Target, a KTSC domain-containing protein from Flavobacteriaceae: MEKYSNKRGNSPITYFQIENNRIIVQFKEGKSYTYSHLKAGRHHVEQMKTLARTGSGLCAYITQNVRFKYD

Starting antibody Fv: VH: QVQLVQSGAEVKKPGSSVKVSCKVSGGIFNFYILNWVRQAPGQGLEWMGRIILFNGNTNYAQKFQGRVTITADESTSTAYMELSSLRSEDTAVYYCARELIPGFEQIWGQGTMVTVSS VL: DIQMTQSPSSLSASVGDRVTITCQASQDISSYLNWYQHKPGKAPNLLISDATTLQTGVPSRFSGSGSGTHFTFTISSLQPEDIATYYCQHEDMGSSWTFGQGTKLEIK

The site spans a helical stretch of the target (C59 to N65), strand residues F27, Y33 and Y35, and loops around N10, E29 and R67 to Y70. Antibody residues are marked heavy or light, and all others belong to the target. Numbering is sequential along each chain. None of these antibodies has been made or assayed, so every structure and outcome is computed.

Each trial makes one or more replacements in the parent sequence, the best design up to that point.

## Trial 1

Problem: Heavy F104, in CDR-H3, packs against target F68. What does heavy F104R do?

Solution: It is predicted to improve binding greatly and enters the parent sequence. Arginine still lies against F68. Heavy F31 gains contact with F27 and K31, and heavy I101 with C59, while some contacts with R67 disappear. Removing the ring may let the loops settle differently.

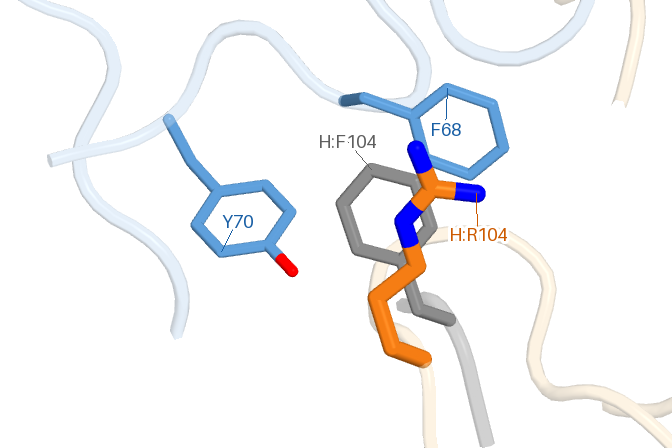
Heavy F104R near target F68 and Y70, with the old side chain gray, the new one orange and target residues blue. Throughout, dashed lines are the polar contacts of just the one model drawn; the text follows the consensus of the predictions, so the two can differ.

## Trial 2

Problem: Heavy Y32 hydrogen-bonds to target E29. Heavy L100 and I101 bond to R67 through backbone atoms and touch K31 and C59, respectively, while heavy P102 rests on F27, Y33 and Y70. How does heavy Y32F+L100V+I101F+P102R fare?

Solution: The modelled interface deteriorates sharply, and no reliable binding arrangement emerges. Losing the tyrosine hydroxyl or forcing a charge among aromatic rings could be responsible, but the replacements cannot be judged separately.

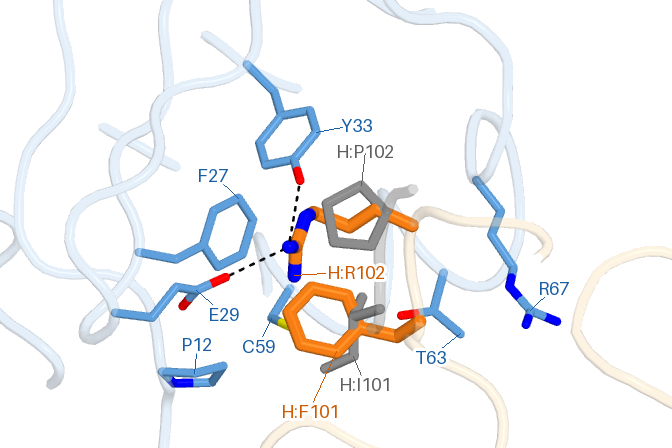
Heavy P102R and I101F with target F27, Y33, C59 and R67.

## Trial 3

Problem: Heavy I28 contacts target K28 and E29, heavy I52 grazes T63, heavy P102 sits on the aromatic patch, and light E91 pairs with R67 and touches F68. What follows from heavy I28F+I52F+P102L with light E91V?

Solution: The set is predicted to impair binding severely. Heavy F52 packs against T63 and heavy L102 against F27, Y33 and R67. However, heavy F28 misses K28, light V91 cannot form the salt bridge, and CDR-H1 loses hydrogen bonds to N10 and E29. A disturbed CDR-H1 is one possible cause, though no replacement can be singled out.

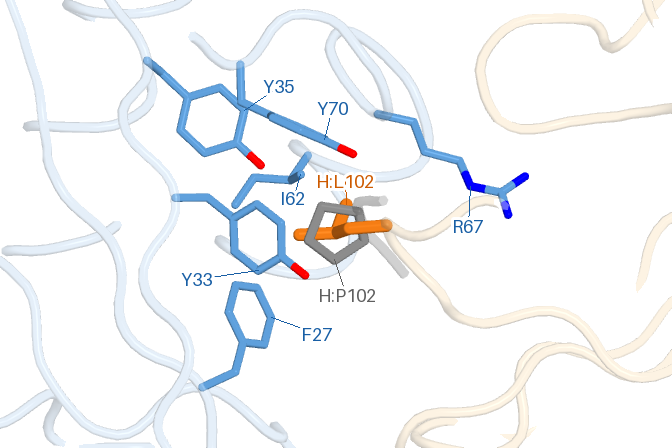
Heavy P102L with target F27, Y33, I62, R67 and Y70.

## Trial 4

Problem: Heavy F31, in CDR-H1, lies against target P12, F27 and K31. What is the effect of heavy F31L?

Solution: The modelled interface improves, and the parent sequence takes up the leucine. It keeps P12 and F27 and touches E29 instead of K31. A smaller hydrophobic side chain probably fits better here, even though CDR-H3 gives up packing against K31 and Y70.

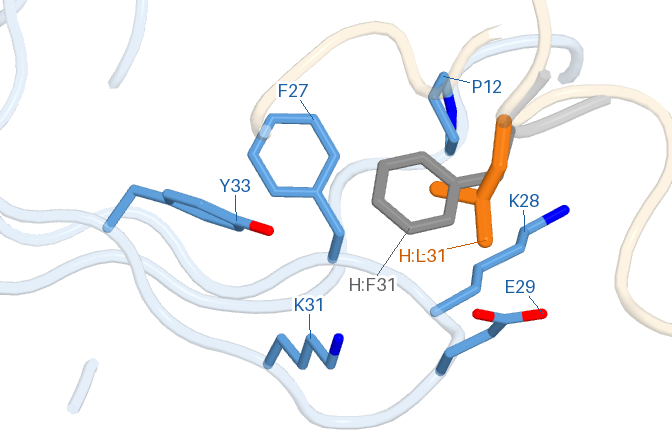
Heavy F31L with target P12, F27, E29 and K31.

## Trial 5

Problem: Heavy R104 rests against target F68. What happens with heavy R104T?

Solution: This is predicted to impair binding, so arginine stays. Threonine leaves F68 and only brushes Y70, and heavy P102 loses its backbone hydrogen bond to Y33. A short, branched side chain may suit this loop poorly.

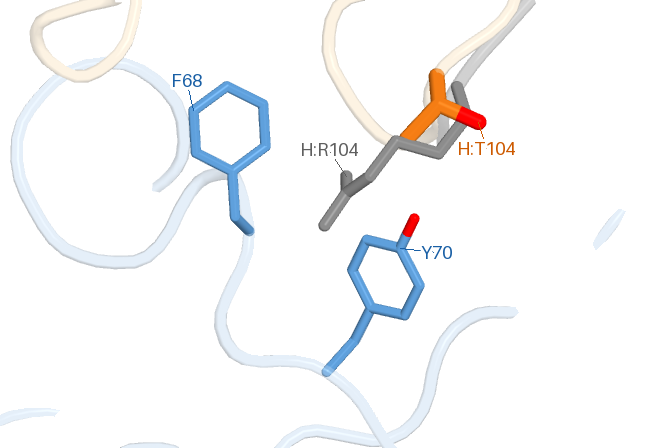
Heavy R104T near target F68 and Y70.

## Trial 6

Problem: Heavy G103 makes only glancing contact with target Y33, F68 and Y70. How does heavy G103W compare?

Solution: The modelled interface deteriorates markedly. Tryptophan packs against Y33 and Y70, but heavy I33 leaves R67, heavy I52 leaves T63, and heavy P102 loses its bond to Y33. The bulky ring probably displaces its neighbours, or the loop may need glycine's flexibility.

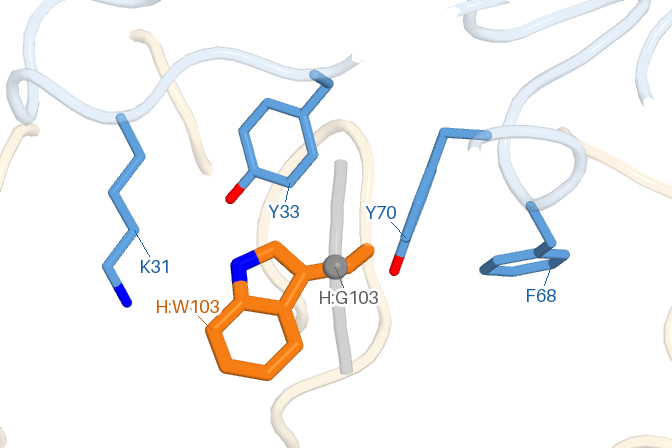
Heavy G103W with target Y33, F68 and Y70.

## Trial 7

Problem: Heavy Y32 offers a hydrogen bond to target E29. What comes of heavy Y32P?

Solution: It is predicted to impair binding badly, and the antibody can no longer be placed with confidence. Proline removes the hydroxyl and ring and restricts the backbone, so it may distort CDR-H1 as well as break the bond.

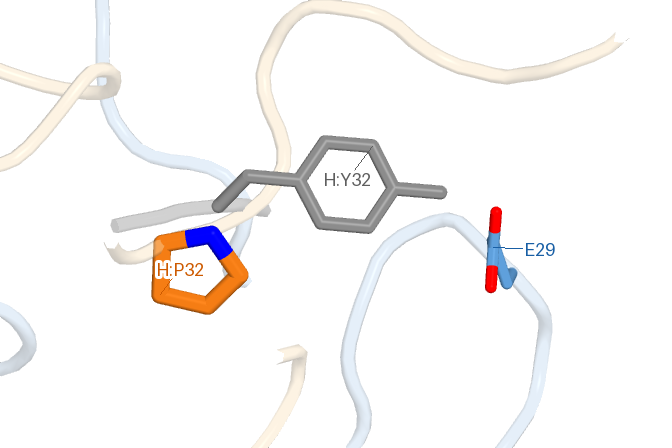
Heavy Y32P near target E29, with the variant overlaid on the earlier design's pose.

## Trial 8

Problem: Light E91, in CDR-L3, forms a salt bridge with target R67 and touches F68. What does the charge reversal light E91R do?

Solution: Predicted binding is about the same, and the parent sequence keeps glutamate. Arginine retains the F68 contact without the salt bridge, which suggests that this charge pair contributes little.

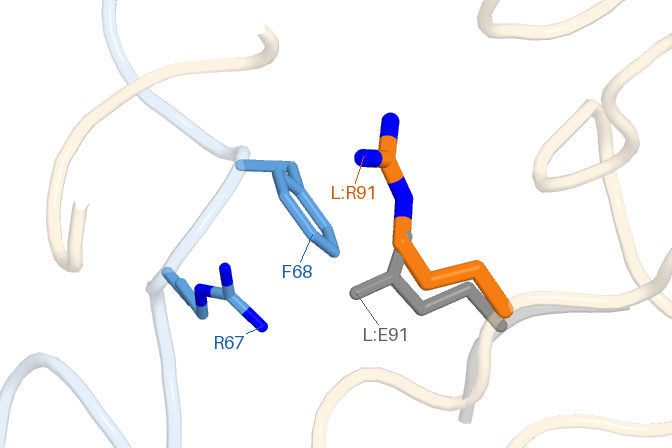
Light E91R with target R67 and F68.

## Trial 9

Problem: Heavy R104 still packs against target F68. How does the antibody respond to heavy R104G?

Solution: The modelled interface is neither better nor worse, so arginine remains. Glycine hardly reaches F68, but heavy P102 gains Y70, and light S31 and Y32 engage K69. These contacts may offset losses at N10, Y33 and F68. Since glycine does as well as arginine, the gain in trial 1 probably owes more to removing phenylalanine than to adding charge.

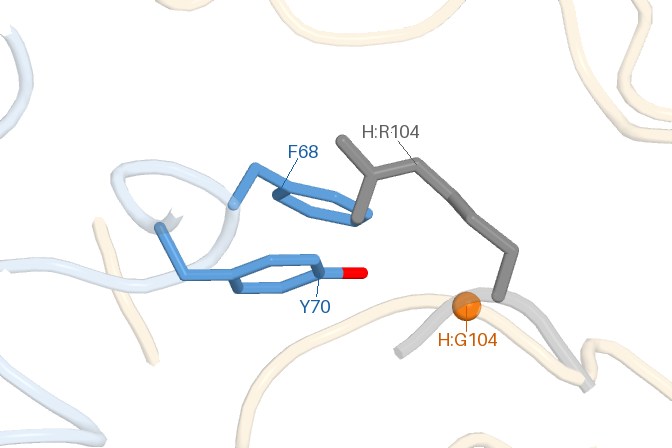
Heavy R104G near target F68 and Y70.

## Trial 10

Problem: Heavy I33, in CDR-H1, packs against target R67. What results from heavy I33R?

Solution: The replacement is predicted to impair binding greatly. The new arginine still touches R67 but puts a positive charge beside it, and heavy R104 also ends up close by. Repulsion is the likely cause.

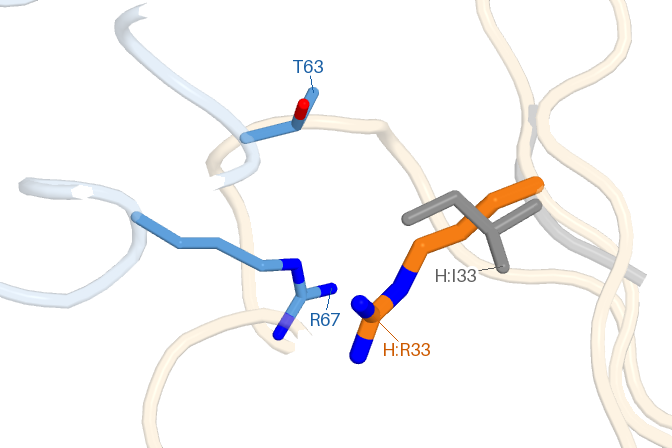
Heavy I33R with target T63 and R67.

## Trial 11

Problem: Heavy N55 skims target N10 and A60, heavy I101 contacts C59 and R67, heavy P102 lies on F27 and Y33, and light G94 grazes T63. How does heavy N55D+I101L+P102L with light G94L fare?

Solution: The modelled interface improves, and all four enter the parent sequence. Heavy L101 shifts to T63 and keeps its backbone bond to R67. Heavy L102 packs against F27, Y33, I62 and R67, with a backbone bond to Y70, and light S95 gains a hydrogen bond to R67. Heavy D55 and light L94 make little contact. Fuller hydrophobic packing by CDR-H3 is a plausible reason, but no replacement is isolated, and heavy P102L was also part of the unfavorable set in trial 3.

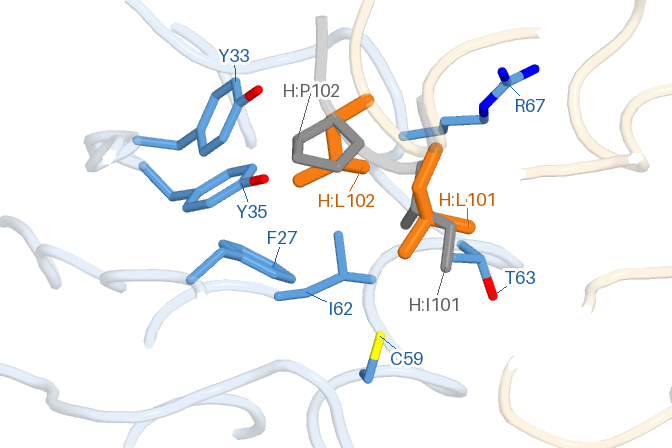
Heavy P102L and I101L with target F27, Y33, I62, T63 and R67.

## Trial 12

Problem: Light M93, in CDR-L3, leans on target N65. What is the effect of light M93A?

Solution: Predicted binding is essentially unchanged, and methionine is kept. Alanine only brushes T63 and Q64, and light Y32 loses contact with F68. The packing against N65 appears dispensable.

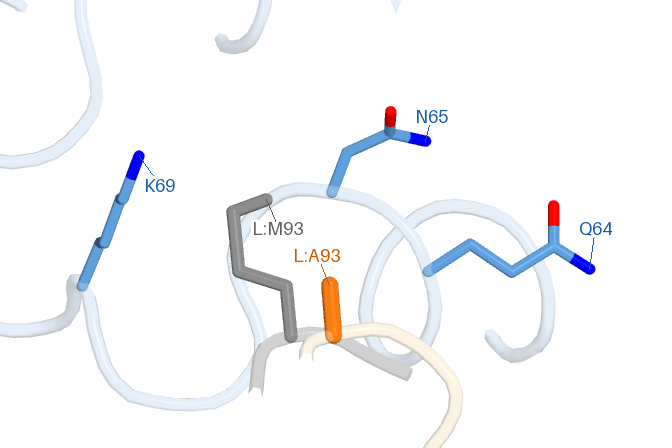
Light M93A with target Q64, N65 and K69.

## Trial 13

Problem: Heavy F54, in CDR-H2, covers target N10, P12, C59 and A60, with heavy D55 at the fringe. Heavy E99 forms a salt bridge with R67, and heavy L100 a backbone bond to it. What does heavy F54M+D55L+E99Q+L100E do?

Solution: The modelled interface deteriorates steeply. Heavy M54 keeps only P12 and C59, heavy L55 grazes T63, and heavy Q99 loses the salt bridge. These losses seem to outweigh a new salt bridge from heavy E100 to K31, though their individual shares are unknown.

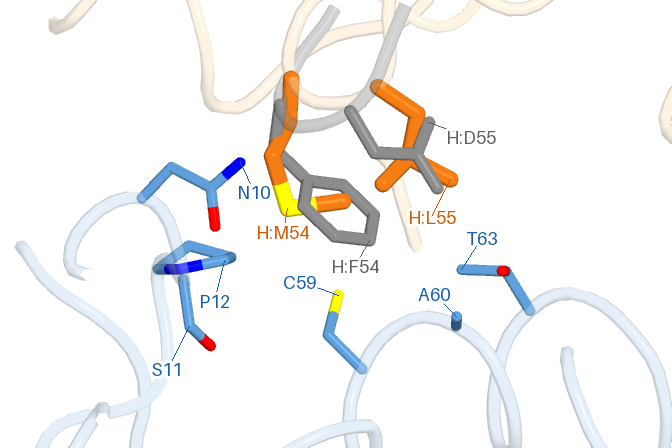
Heavy F54M and D55L with target N10, P12, C59, A60 and T63.

## Trial 14

Problem: Heavy F54 both packs against target N10, P12, C59 and A60 and makes a backbone hydrogen bond to N10. What happens with heavy F54L?

Solution: This is predicted to impair binding strongly. Leucine still touches N10, P12 and C59, but A60 and the hydrogen bond are lost. Being hydrophobic is apparently not enough here.

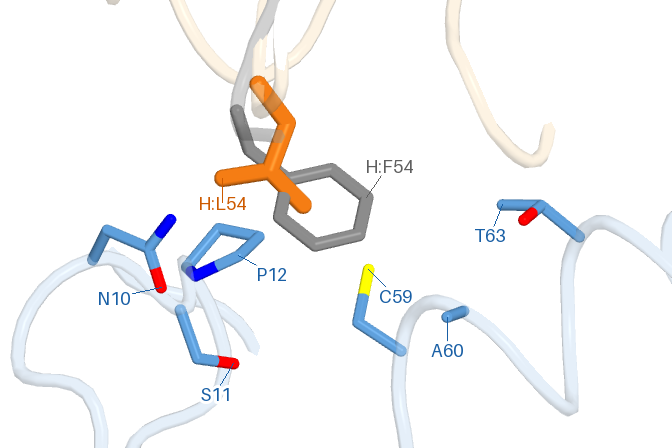
Heavy F54L with target N10, P12, C59 and A60.

## Trial 15

Problem: Heavy F54 lies between the target's N10 loop and its helix at C59 and A60. How does the polar replacement heavy F54Q compare?

Solution: The modelled interface deteriorates by a wide margin. Glutamine keeps the backbone bond to N10, adds another hydrogen bond there and touches P12 and C59, yet misses A60. Methionine and leucine miss it too, suggesting that the broad, flat ring is what matters.

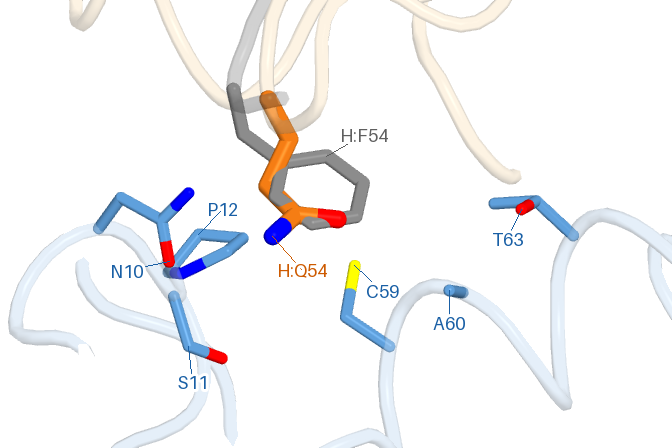
Heavy F54Q with target N10, P12, C59 and A60.

## What this target wants

The best design comes from trial 11. It carries heavy F31L+N55D+I101L+P102L+F104R and light G94L, and is predicted to bind far better than the starting antibody.

Final sequence: VH: QVQLVQSGAEVKKPGSSVKVSCKVSGGIFNLYILNWVRQAPGQGLEWMGRIILFDGNTNYAQKFQGRVTITADESTSTAYMELSSLRSEDTAVYYCARELLLGREQIWGQGTMVTVSS VL: DIQMTQSPSSLSASVGDRVTITCQASQDISSYLNWYQHKPGKAPNLLISDATTLQTGVPSRFSGSGSGTHFTFTISSLQPEDIATYYCQHEDMLSSWTFGQGTKLEIK

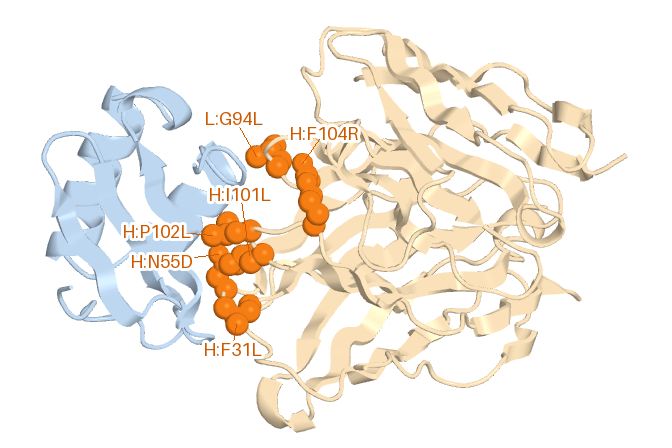
The whole final complex, with the target pale blue, the antibody pale orange and side chains that differ from the start as orange spheres.

The predictions favor an interface carried mainly by the heavy chain. They call for phenylalanine at heavy 54, spanning target N10 to A60, and leucine over phenylalanine at heavy 31, against P12 and F27. Heavy Y32 is best retained.

In CDR-H3, the favored design has leucines at heavy 101 and 102 against T63 and the F27, Y33 and I62 patch, although they were adopted only within a set. Heavy 103 prefers glycine to tryptophan, and heavy 104 prefers arginine or glycine to phenylalanine or threonine. Target R67 is held by backbone bonds from heavy L100 and L101 and a salt bridge from heavy E99. Light 91 and 93 appear more tolerant.

The changes to avoid are positive charge at heavy 33, proline at heavy 32, bulk at heavy 103 and loss of the ring at heavy 54.